Client: The target is a SWIM-type domain-containing protein from an uncultured Caudovirales phage: MSTPMSEPITRRLIQVFLSQSQTPGPGIFEVCADYEDVERLDCTCPGFKSRKTCKHTSFVQARIDSNSGTYPLEISSRATPEDALKARESNEAFRDFVIRFGKIEVC

The starting minibinder is: MSAEEIRKSPQFERVMEKLEEASPNKAKEVKNIMKYIDEPEKIQEFLDKVDGMGPEEAKEFVENELASFFMS

Consultant: All structures and binding effects discussed here are computed predictions rather than measurements.

Client: The first variant combines I33V and A67P. The binder's helical Ile33 touches target Phe59 and Ala62, while its Ala67, on another helix, touches Phe59 and Glu105. Do variant and starting design bind about equally?

Consultant: No, the variant is predicted to bind better and becomes the parent. Val33 keeps only Phe59, Pro67 keeps both partners, and binder Asn32 now meets target Ser66. The fit around Phe59 may improve, but neither substitution can take individual credit.

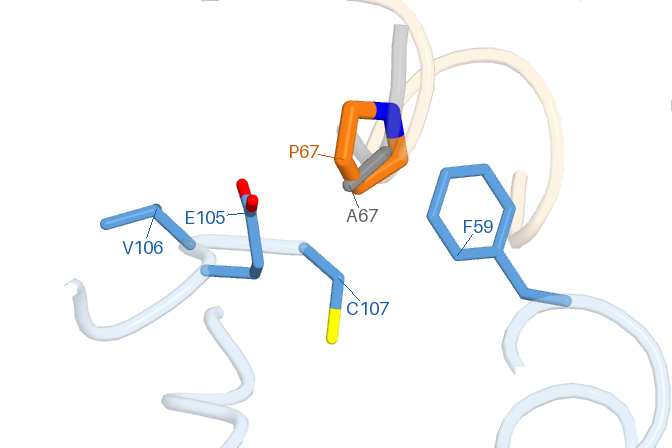
A67P beside Phe59, Glu105, Val106 and Cys107, with the old side chain gray, the new one orange and target residues blue. Throughout, dashed lines are the polar contacts of just the one model drawn; the discussion ignores those that don't recur across predictions.

Client: Binder Asn25 lies in a loop without steady target contact. How does N25G affect the bound state?

Consultant: The prediction is stabilisation, making this the new parent. Gly25 makes no steady contact either, but binder Asn32 now hydrogen-bonds to target Ser66, and Tyr36 reaches target Gln61 and Asp65. Binder Lys42 no longer sits near the like-charged target Lys55, though a hydrogen bond to target Lys103 disappears. Glycine's flexibility may let the adjoining helix settle.

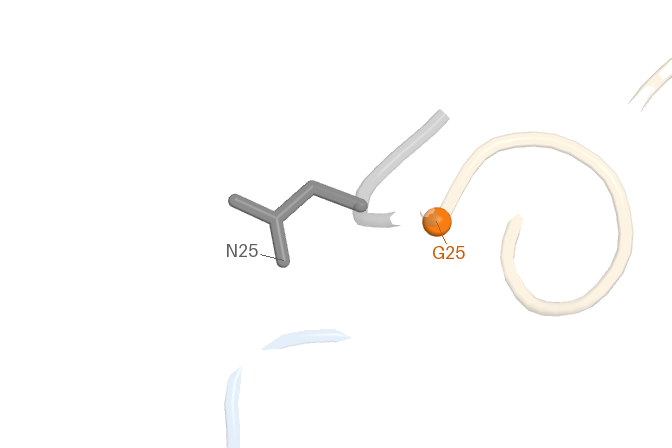
N25G, with no target residue close enough to draw.

Client: The binder's helical Tyr36 touches target Ser58, Gln61, Ala62 and Asp65, hydrogen-bonding to the last. What is expected of Y36K?

Consultant: Binding is likely much impaired, with no reliable bound arrangement, so the parent stays. Lysine could pair with aspartate, but probably cannot replace the ring's broad contact with the target helix.

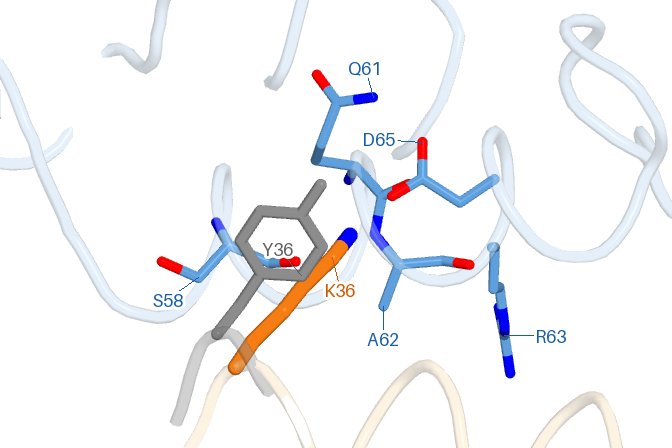
Y36K overlaid on the parent's pose, near target Ser58, Gln61, Ala62 and Asp65.

Client: Binder Glu29 forms a salt bridge with target Arg63, and Val33 in this parent touches Phe59 and Ala62. How do you rate E29Q with V33L?

Consultant: Very harmful, most likely; the variant cannot be placed confidently and is dropped. Glutamine removes the charge and leucine may crowd a snug site, but their effects cannot be separated.

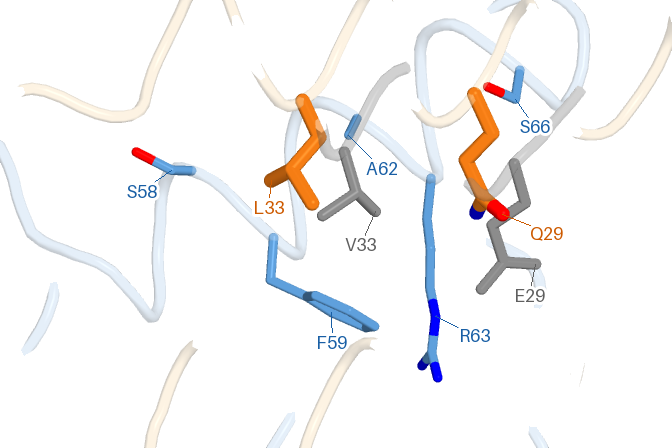
E29Q and V33L near target Phe59, Ala62 and Arg63.

Client: The binder's helical Leu66 rests against target Phe59. Would the L66Q variant bind less well than the parent?

Consultant: Yes, far less well by prediction, with no dependable pose. The parent stands. A polar amide is probably a poor substitute for leucine's hydrophobic surface against that ring.

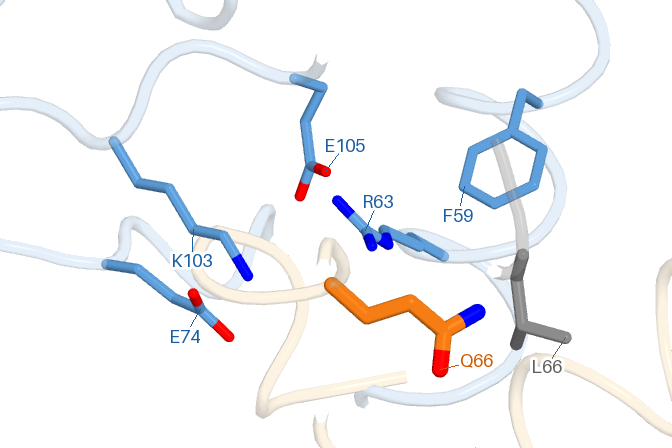
L66Q overlaid on the parent's pose, near target Phe59, Arg63 and Glu105.

Client: Binder Lys28 touches target Ser66, while Met71 nestles among target Phe17, Lys55, His56, Phe59 and Cys107. Does K28N with M71E compromise recognition?

Consultant: Yes, severely in the prediction, so neither is kept. The binder sits differently, with Asn28 lacking a steady partner and Glu71 touching target Val106. Burying a charge in methionine's largely hydrophobic pocket is plausibly costly, though K28N may contribute.

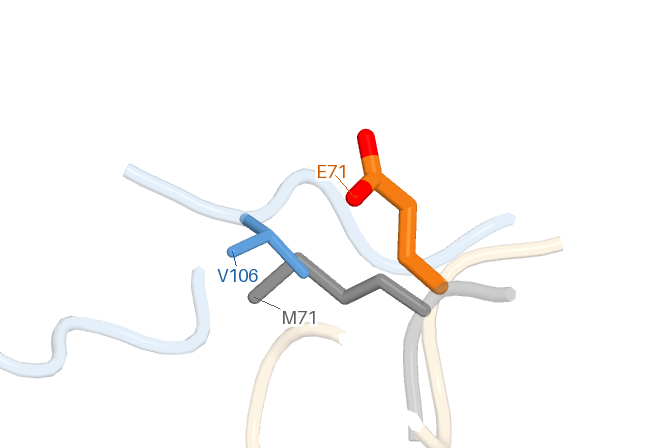
M71E beside target Val106, with the old binder overlaid on the new pose.

Client: Next are E29D and F70R. Binder Glu29 pairs with target Arg63, and the helical Phe70 only grazes Lys55 and Phe59. True or false: variant and parent bind about equally?

Consultant: False; predicted binding is far worse, no convincing complex emerges, and the parent remains. Aspartate may be too short for the salt bridge, or arginine may be repelled by target Lys55.

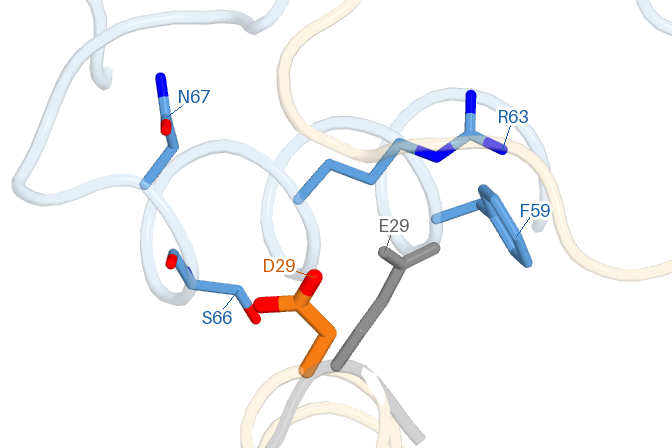
E29D overlaid on the parent's pose, near target Phe59, Arg63 and Ser66.

Client: Binder Val33 sits against target Phe59 and Ala62. What does V33S do to the bound state?

Consultant: It is predicted to destabilise it greatly, leaving the pose uncertain, and is discarded. Small, polar serine presumably leaves these nonpolar partners poorly covered.

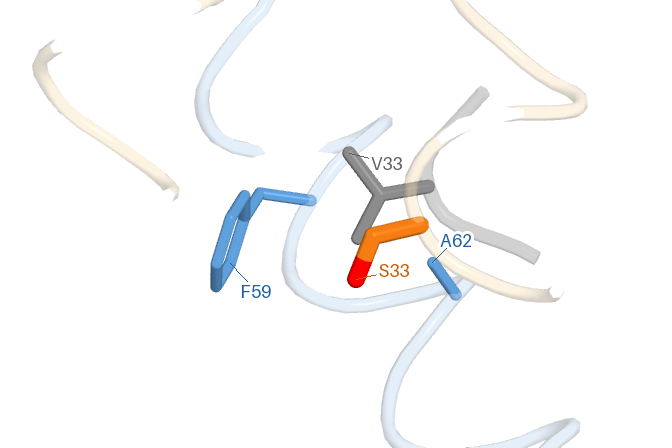
V33S overlaid on the parent's pose, beside target Phe59 and Ala62.

Client: The binder's helical Ser68 touches target Cys107 and shares a backbone-to-backbone hydrogen bond with Val106. What is the outlook for S68H?

Consultant: Binding is likely comparable, so the parent is retained. His68 loses Cys107 but keeps the bond to Val106, and binder Glu63 regains a backbone hydrogen bond with target Lys103. The tolerance may arise because the Val106 bond needs no particular side chain.

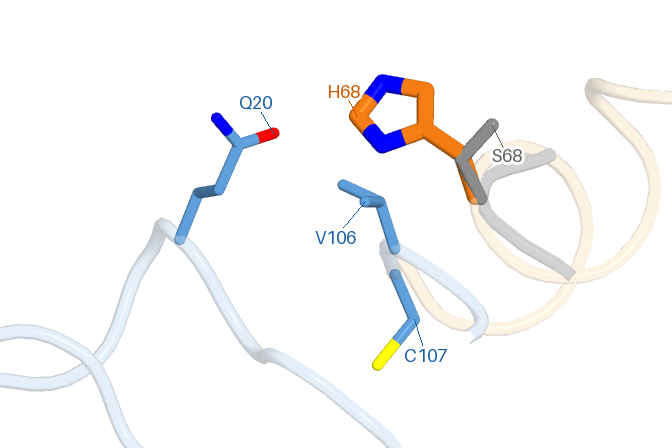
S68H near target Gln20, Val106 and Cys107.

Client: How do you rate V33E, again at the binder valine facing target Phe59 and Ala62?

Consultant: Most likely very harmful, with no trustworthy placement, so valine stays. Although target Arg63 is nearby, a carboxylate probably pays too much for shedding water against this nonpolar patch.

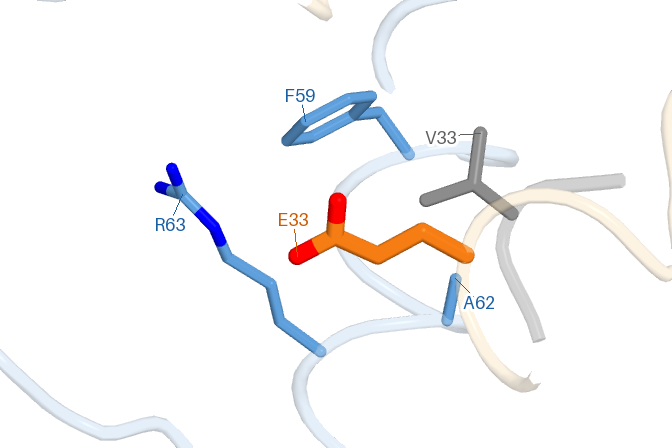
V33E overlaid on the parent's pose, near target Phe59, Ala62 and Arg63.

Client: Binder Pro67 touches target Phe59 and Glu105. Would the reversion P67A bind less well?

Consultant: No, about as well by prediction, and the parent keeps proline. Alanine holds both partners, though binder Ser68 loses target Cys107. Either compact residue seems adequate, which hints that the earlier gain owed more to I33V without establishing it.

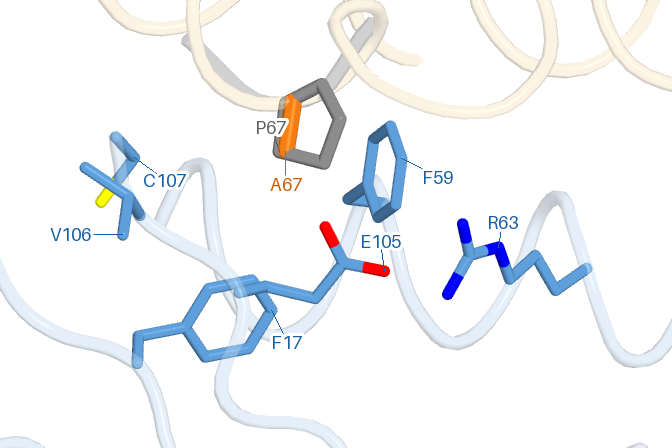
P67A near target Phe59, Glu105, Val106 and Cys107.

Client: Ile37, in a binder loop, touches target Lys55 and Ser58. Does I37F compromise recognition?

Consultant: No, predicted recognition improves, and this becomes the parent. Phe37 keeps both partners and reaches Phe59, probably extending the hydrophobic cluster. Binder Glu63 and Asn64 gain hydrogen bonds to target Lys103, and Asn32 meets target Asp65. Binder Glu39 loses a salt bridge to Lys55, and Tyr36 stops packing against Asp65 but still hydrogen-bonds to it.

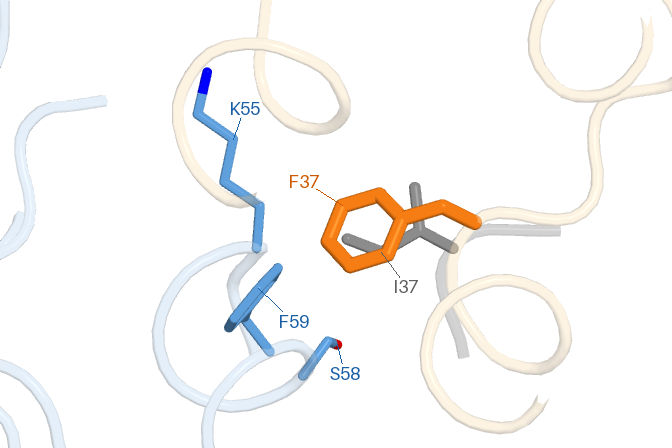
I37F beside target Lys55, Ser58 and Phe59.

Client: The binder's helical Asn32 touches target Ala62 and Asp65 and hydrogen-bonds to Ser66. Does the N32L variant bind about as well as the parent?

Consultant: No, it is predicted to bind far worse, so asparagine stays. Leucine touches all three residues but cannot make the hydrogen bond. This mostly polar spot apparently needs more than contact alone.

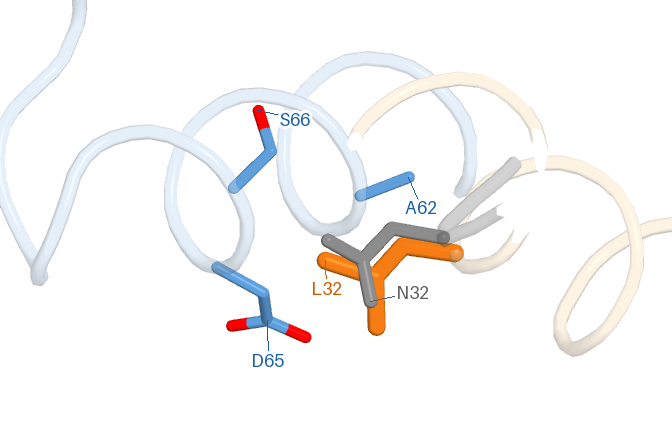
N32L beside target Ala62, Asp65 and Ser66.

Client: Binder Phe37 touches target Lys55, Ser58 and Phe59, and Leu66 also meets Phe59. How does F37V with L66T affect the bound state?

Consultant: Strong destabilisation is expected, with no credible pose, and the parent is unchanged. Both substitutions remove hydrophobic bulk around Phe59, a plausible cause, though their shares are unknown.

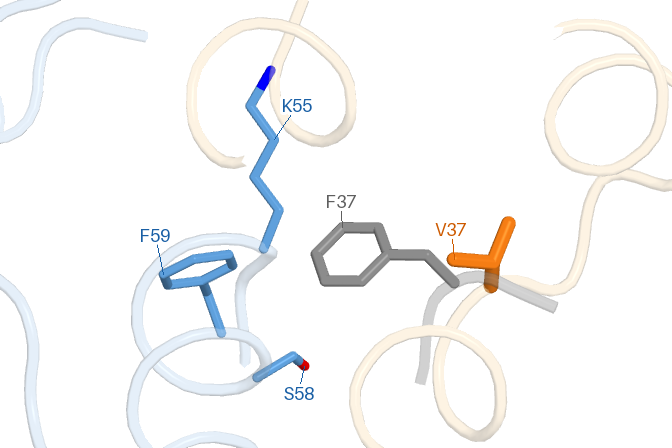
F37V near target Lys55, Ser58 and Phe59.

Client: What is expected of L66G, at that same binder leucine against target Phe59?

Consultant: Binding is likely greatly impaired, so leucine remains. Gly66 has no steady partner. Binder Ser68 now touches Phe59 and Asn64 makes a backbone hydrogen bond with target Lys103, but Glu29 loses packing against target Arg63, as does Asn32 against Ala62 and Asp65. Glycine probably leaves a cavity and loosens its helix.

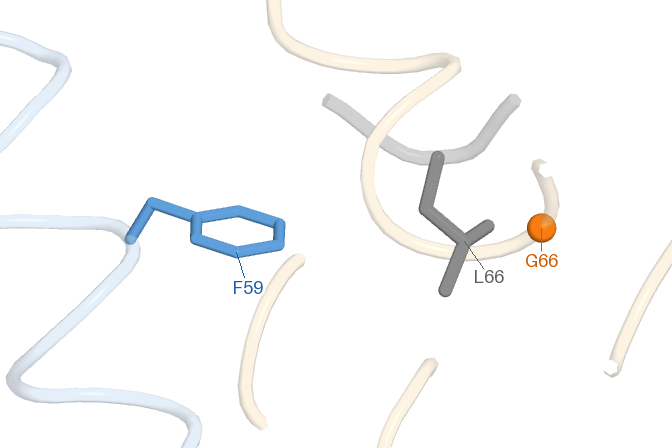
L66G beside target Phe59.

Client: Binder Glu29 pairs with target Arg63, while Asn32 touches Ala62 and Asp65 and hydrogen-bonds to Ser66. How do you rate E29D with N32E?

Consultant: Very harmful, most likely, and neither is adopted. The binder shifts to another pose, with Asp29 against target Gly25 and Pro26, and Glu32 against Pro26. A shortened salt-bridge partner or repulsion from target Asp65 could be responsible.

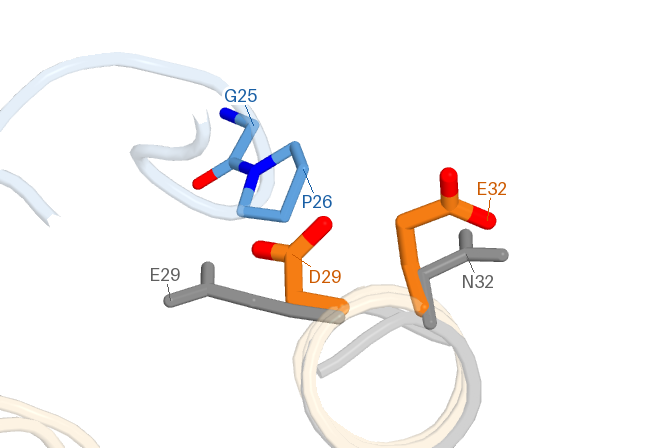
E29D and N32E near target Gly25 and Pro26, with the old binder overlaid on the new pose.

Client: Which design comes out best?

Consultant: The one carrying N25G, I33V, I37F and A67P, predicted to bind far better than the start, with a confidently modelled interface: MSAEEIRKSPQFERVMEKLEEASPGKAKEVKNVMKYFDEPEKIQEFLDKVDGMGPEEAKEFVENELPSFFMS

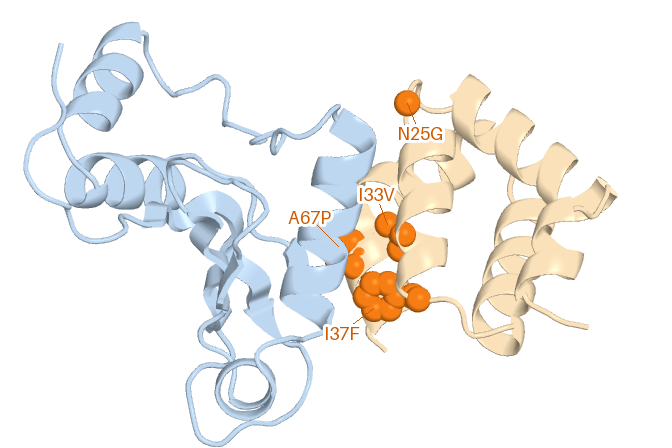
The final complex, target pale blue and binder pale orange, with side chains that differ from the start as orange spheres.

Client: What does this target want from a binder?

Consultant: The predictions favor hydrophobic cover around target Phe59: compact Val33, aromatic Phe37, Leu66, and proline or alanine at binder position 67. Met71 fills the adjoining pocket, although its evidence comes from a paired substitution.

Along the same target helix, they favor the ring of binder Tyr36, hydrogen-bonded to Asp65, and Asn32, hydrogen-bonded to Ser66. Binder Glu29 opposite Arg63 seems worth keeping, but is never changed alone. Away from the contacts, glycine is favored over asparagine at binder position 25, while position 68 accepts serine or histidine.

The changes to avoid, by these predictions, are polar or charged residues at binder position 33, glutamine or glycine at 66, lysine at 36, leucine at 32 and probably a charge at 71.